The target was an ACB (acyl-CoA-binding) domain-containing protein from Malassezia, possibly just one domain of it. The site was largely helical, with neighbouring loops, and mixed polar side chains with exposed hydrophobic ones.

Target sequence: MSDAQFQKAVEIIRNLPKNSPAKVTQAQQLKFYSLYKQATEGDCNTQRPGMLDLTGRAKWDAWNKVKGMSGEQAKKEYVDTFFEVFEPLKDDAEFAKYFEEIKNVA

The binder was a nanobody, numbered sequentially along its chain rather than by an antibody scheme.

Starting sequence: QVQLQESGGGLVQPGGSLRLSCAASGDISSFFSMGWYRQSPGKQRELVATIISDGTTAHVYSVKGRFTISRENAKNAWYLQMNSLKPEDTGVYYCHAKLLIRYESWGQGTQVTVSS

All structures here, and every gain, loss or tie, were computational estimates rather than measurements. At the start, CDR1 lay against target Q26, Q29, L30 and T55, CDR2 covered target L52 and L54, and CDR3 reached target I13, K18, Q29 and Y33. Each step edited the best design so far, the incumbent. Residues belong to the binder unless labelled as the target's.

Step 1 made two CDR3 edits, L99Q and R102L. L99 had only grazed target Q29, while R102 had hydrogen-bonded to the backbone of target I13 and R14. The variant showed better predicted binding and became the incumbent. Q99 hydrogen-bonded to target Q29, L102 rested on target V24 and Q29, and neighbouring L100 gained contacts, although F32 and V60 lost some. Pairing amide with amide and leucine with valine plausibly helped, but neither edit could be credited alone.

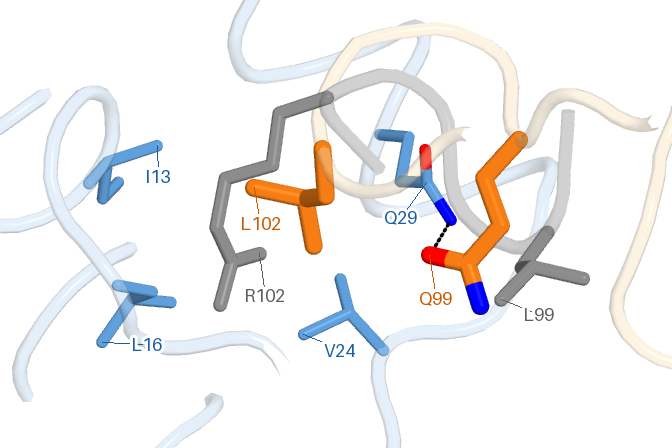
L99Q and R102L near target I13, L16, V24 and Q29, with the old binder overlaid on the new pose, old side chains gray, new ones orange and target residues blue. Throughout, dashed lines are the polar contacts of just the one model drawn; the text goes by what most predictions agree on, which may be fewer bonds.

Step 2 tried L100F in CDR3. The leucine had nestled against target Q26, Q29 and L30, with backbone hydrogen bonds to target Q29 and K59. The variant's modelled grip loosened, and the edit was dropped. No reliable pose emerged, so perhaps the loop, as it then stood, could not seat the larger ring.

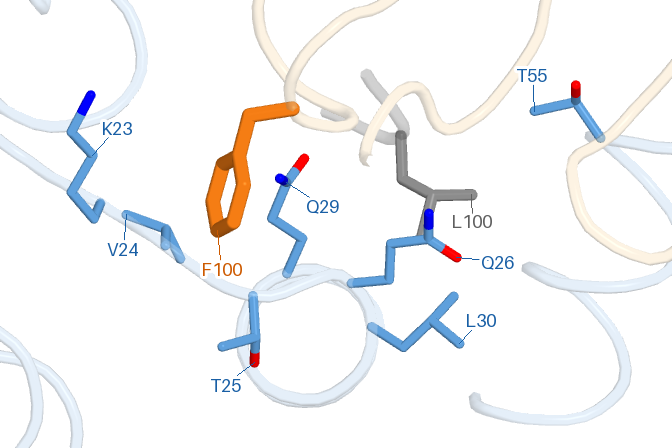
L100F overlaid on the earlier pose, near target Q26, Q29, L30 and T55.

Step 3 introduced I101Q in CDR3, where isoleucine had pressed on target Q29 and Y33 and made a backbone hydrogen bond to the former. Scoring placed its predicted binding far below the incumbent's. The model found no convincing pose. A polar amide was probably a poor substitute for a compact hydrocarbon beside the target's aromatic ring.

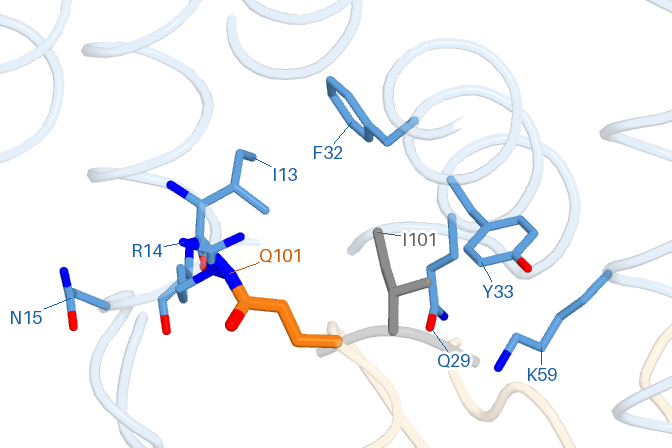
I101Q near target I13, Q29, F32 and Y33.

Step 4 made Y103N, replacing a CDR3 tyrosine that had lain against target K18. The variant showed much poorer computed binding. Its placement was uncertain, but asparagine likely lacked the broad face that a ring offers to a lysine's long side chain.

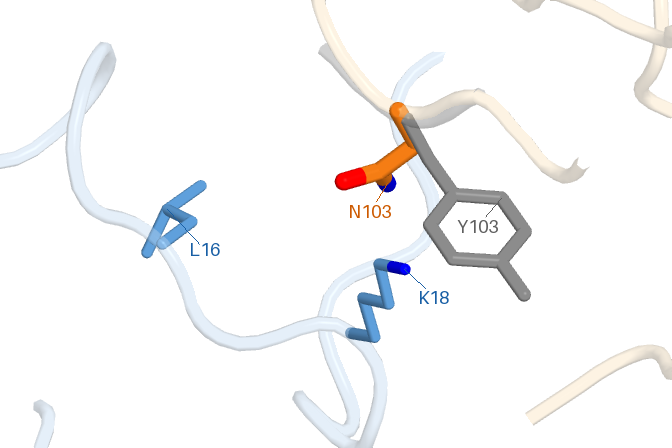
Y103N overlaid on the earlier pose, near target L16 and K18.

Step 5 tested T57V in CDR2, at a threonine that had only brushed target L54. The predicted grip neither tightened nor loosened appreciably, and T57 stayed. Valine was just as peripheral, which suggested that exchanging a hydroxyl for a methyl mattered little at this edge.

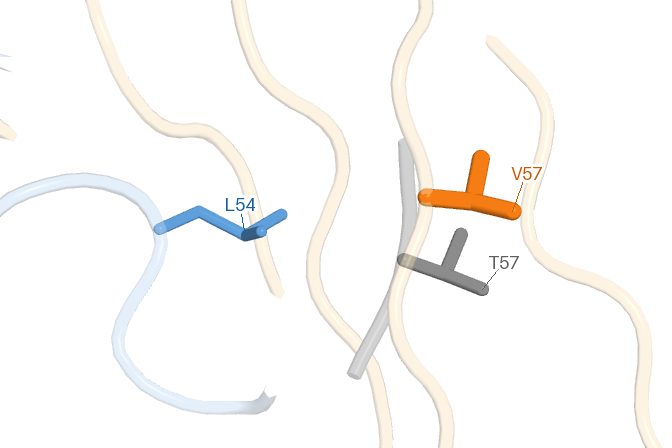
T57V beside target L54.

Step 6 combined H59V in CDR2 with I101H. H59 had skimmed target L52, and I101 had sat on target Q29 and Y33. Scoring put the pair far below the incumbent in predicted binding. No dependable pose was found. A polar residue at 101 echoed step 3, although H59V might also have contributed.

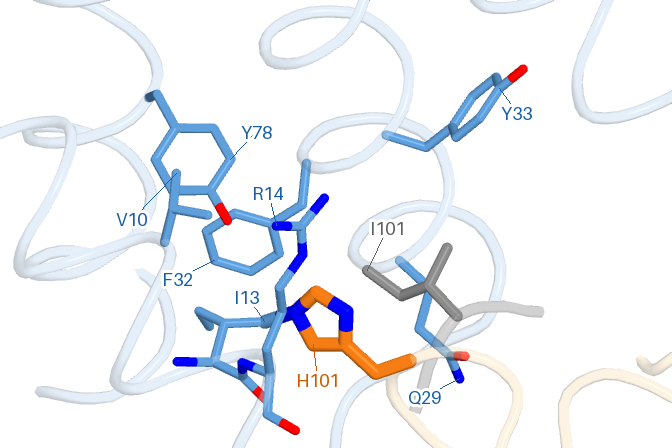
I101H near target I13, Q29, F32 and Y33.

Step 7 made F31R and S33Q in CDR1, where the old side chains had lightly touched target Q26 and T55, respectively. The variant showed much weaker predicted binding and could not be placed with confidence. Such faint contacts did not explain the loss, though either residue might have supported the loop's shape.

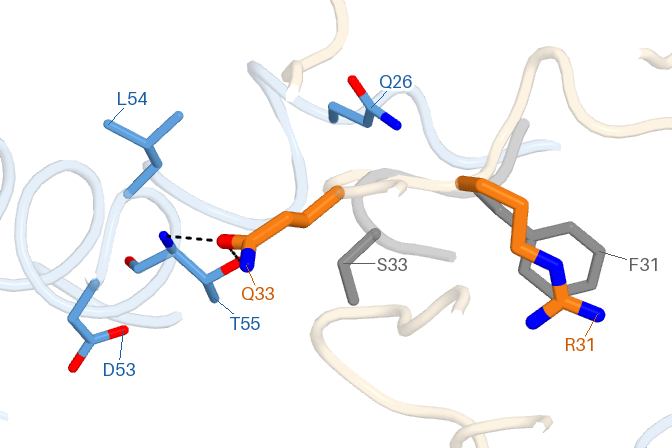
F31R and S33Q near target Q26, L54 and T55.

Step 8 paired A58W in CDR2 with L100R. The alanine had fitted against target L52 and L54, and the leucine against target Q26, Q29 and L30. The computed grip loosened sharply, with no trustworthy pose. Tryptophan might have crowded the target's leucines, or arginine might have brought an unwelcome charge near target K59.

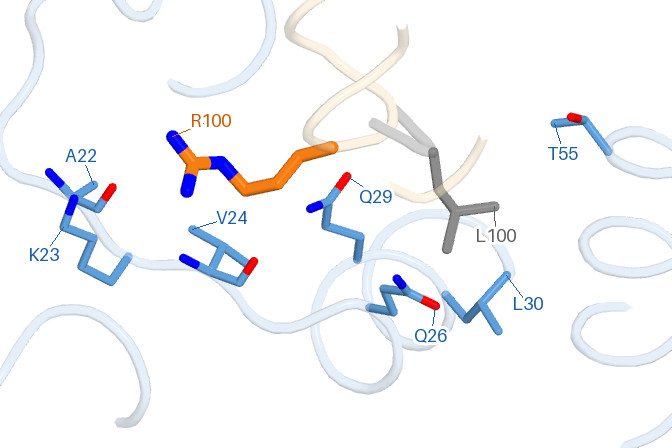
L100R overlaid on the earlier pose, near target Q26, Q29, L30 and T55.

Step 9 tried K98G in CDR3, at a lysine with no lasting target contact in the incumbent. Scoring placed its predicted binding far above the incumbent's, and the edit was kept. Glycine made no lasting contact either, so contacts did not explain the gain. It might have let CDR3 bend more favorably, or removed a positive charge from the vicinity of target K59.

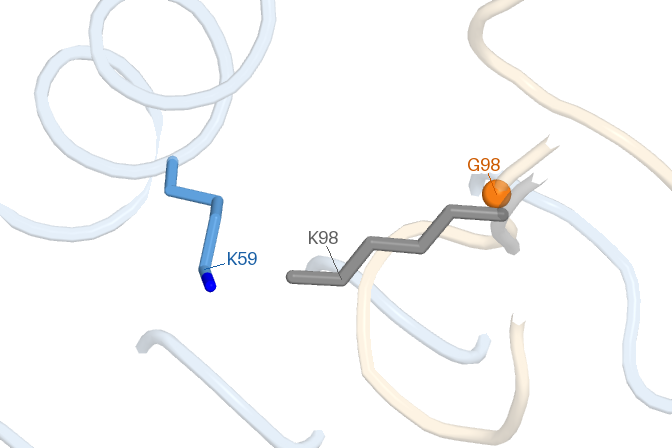
K98G with target K59.

Step 10 made S30T in CDR1 and T56S in CDR2. S30 had grazed target Q26, while T56 had leaned on target L54. The variant showed poorer modelled binding and was set aside. T30 only brushed target Q26 and Q29, S56 scarcely reached target L54, and Q99 lost its packing on target Q29. Losing threonine's methyl beside the leucine was one possible cause.

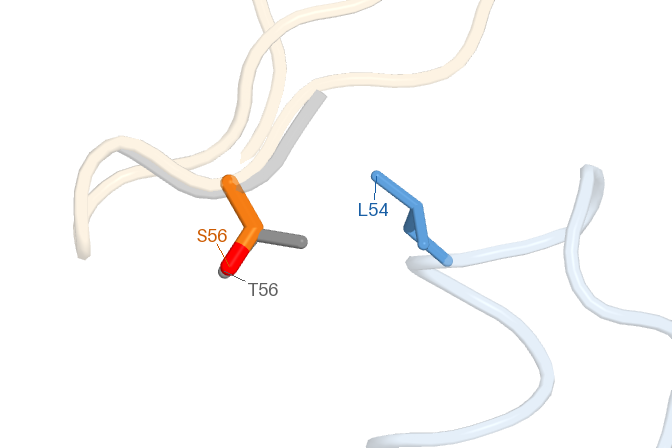
T56S beside target L54.

Step 11 combined Q99N and I101L. Q99 had hydrogen-bonded to target Q29, and I101 had rested on target Q29 and Y33. The predicted grip loosened greatly. The shorter N99 lost its hydrogen bond. L101 kept its packing partners and added target F32, but its backbone bond moved from target Q29 to K59, and L102 lost hold of target V24 and Q29. Despite new contacts elsewhere, these conservative edits seemed together to have unsettled CDR3.

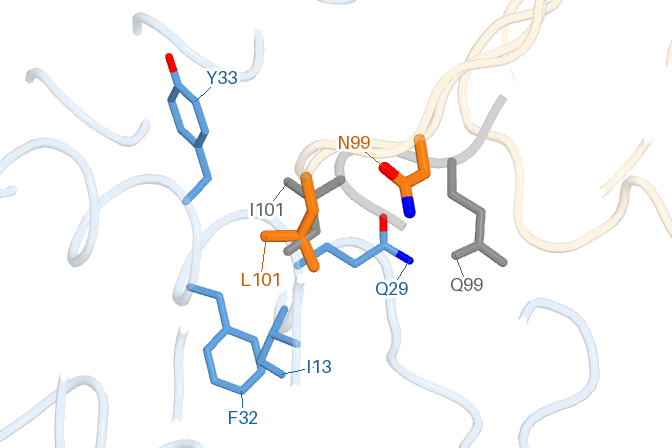
Q99N and I101L near target I13, Q29, F32 and Y33.

Step 12 applied L100F to the design now carrying G98. L100 had still been lying against target Q26, Q29 and L30. Scoring placed the variant's predicted binding above the incumbent's, and it took over. The ring kept those neighbours and also packed against target T55, A58 and K59. S29 gained a backbone hydrogen bond to target Q26, and I101 reached target F32. Only K98G distinguished this from step 2, so glycine had probably given the loop the room or freedom to seat the ring. An edit's value could depend on its neighbours.

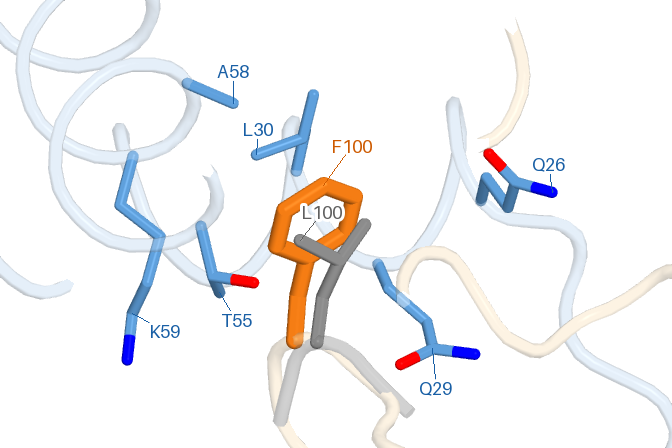
L100F among target Q26, Q29, L30, T55, A58 and K59.

Step 13 tested I101F, where isoleucine had been touching target Q29, F32 and Y33. The variant showed far poorer predicted binding, and no credible pose was obtained. With both glutamine and phenylalanine disfavored, this spot appeared to need a particular size and shape as well as hydrophobicity.

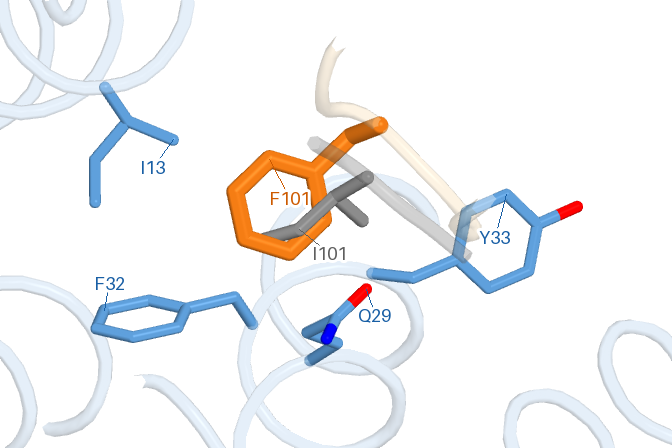
I101F near target I13, Q29, F32 and Y33.

Step 14 joined F32W in CDR1 with I52T in CDR2. The binder's F32 had packed against target Q26, T55 and A58, and I52 against target L54. The modelled grip slackened greatly, and the pose was unresolved. The larger ring might not have fitted, or threonine might have covered the target's leucine poorly.

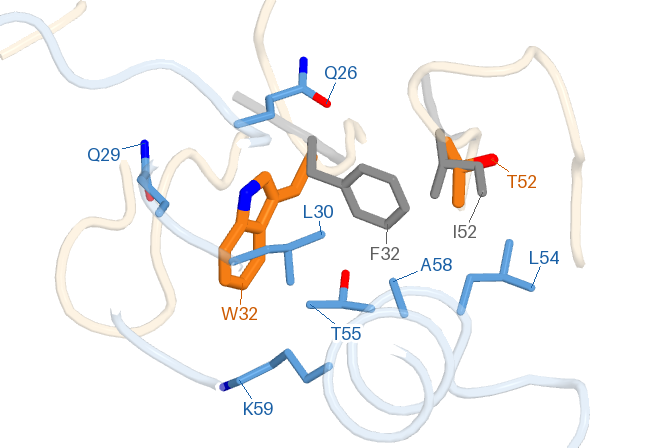
F32W and I52T overlaid on the earlier pose, near target Q26, L54, T55 and A58.

Step 15 removed two hydroxyls with S33A and Y103F. S33 had just reached target T55, and Y103 had lain along target K18. Scoring left the pair far below the incumbent in computed binding. Both replacements kept those contacts, while L102 lost target V24 and framework L47 gained target L52. These small shifts hardly explained so large a drop, and either hydroxyl might have mattered.

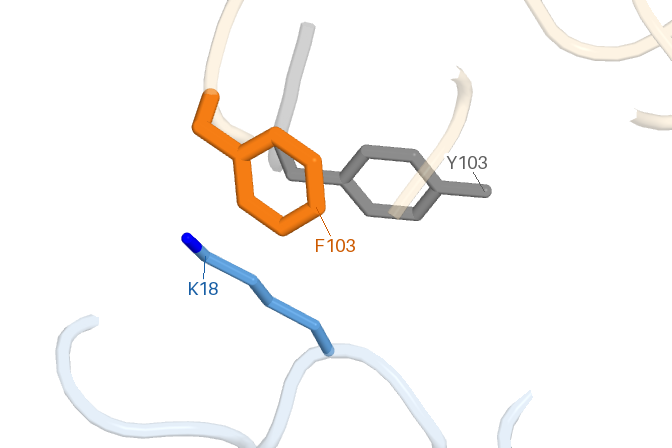
Y103F beside target K18.

Step 16 made F100I, replacing the ring that had spanned target Q26, Q29, L30, T55, A58 and K59. The variant showed poorer predicted binding, so F100 stayed. Isoleucine no longer packed against target Q29, T55 or A58, and S29 lost its bond to target Q26. With G98 present, the ring apparently filled this space better than either aliphatic side chain.

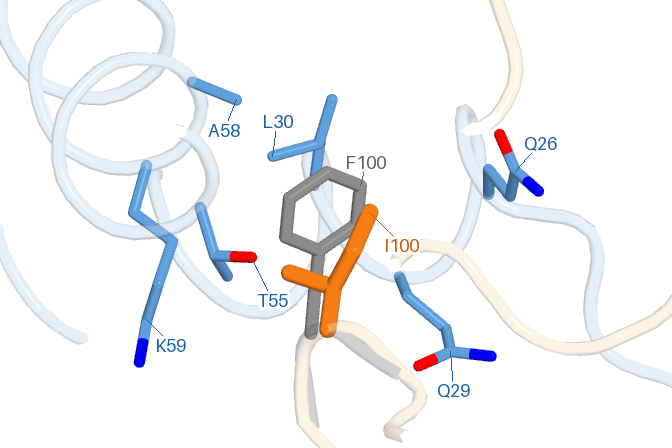
F100I among target Q26, Q29, L30, T55, A58 and K59.

Step 17 tried L102F, where leucine had rested on target V24 and Q29. The expected grip was about unchanged, and L102 was retained. The ring additionally reached target I13 and L16, and S33 gained a hydrogen bond to target T55, but Q99 lost its packing on target Q29. The gains and the loss might have cancelled.

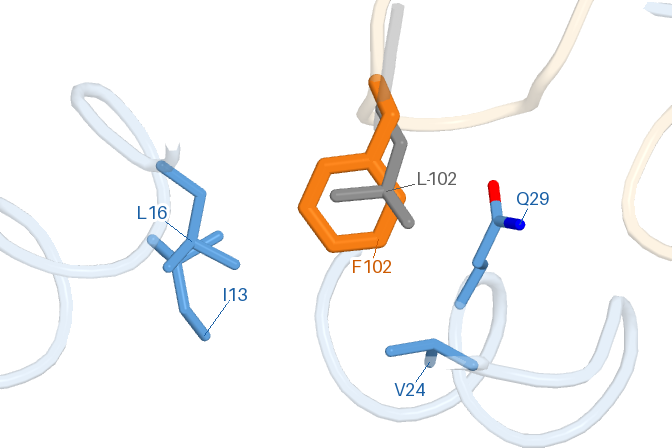
L102F near target I13, L16, V24 and Q29.

The best design overall came from step 12 and carried K98G, L99Q, L100F and R102L, all in CDR3. Its predicted binding was far better than the starting nanobody's, and its interface was modelled with confidence.

Final sequence: QVQLQESGGGLVQPGGSLRLSCAASGDISSFFSMGWYRQSPGKQRELVATIISDGTTAHVYSVKGRFTISRENAKNAWYLQMNSLKPEDTGVYYCHAGQFILYESWGQGTQVTVSS

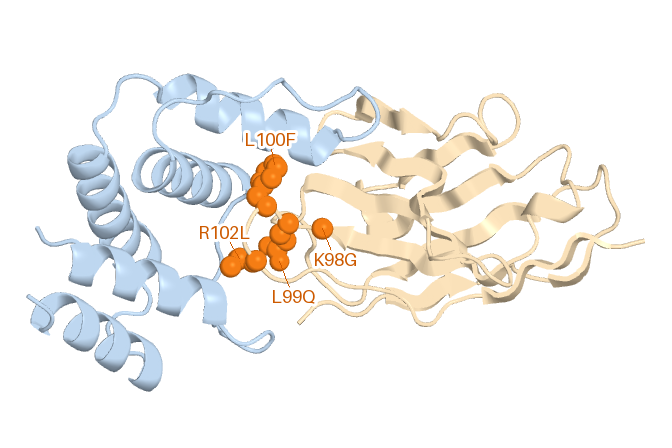
The final complex, with the target pale blue, the binder pale orange and the side chains that differ from the start as orange spheres.

For this target, the predictions favored a CDR3 gathered around target Q29. That meant glycine at 98, glutamine at 99 for a hydrogen bond, and phenylalanine at 100, provided G98 was present. Isoleucine suited 101, against target F32 and Y33. Either leucine or phenylalanine served at 102, beside target V24, and tyrosine suited 103, along target K18. In the favored model, the binder's F32 and the CDR1 backbone held the region around target Q26, helped by a hydrogen bond from S53, while T50, I52, T56 and A58 covered target L54.

The predictions argued against polar or bulky residues at 101, a small polar residue at 103, and isoleucine at 100. Paired edits that enlarged the binder's F32 or A58, shortened Q99, trimmed T56, or altered F31 and S33 also fared badly, though none of these was tested alone.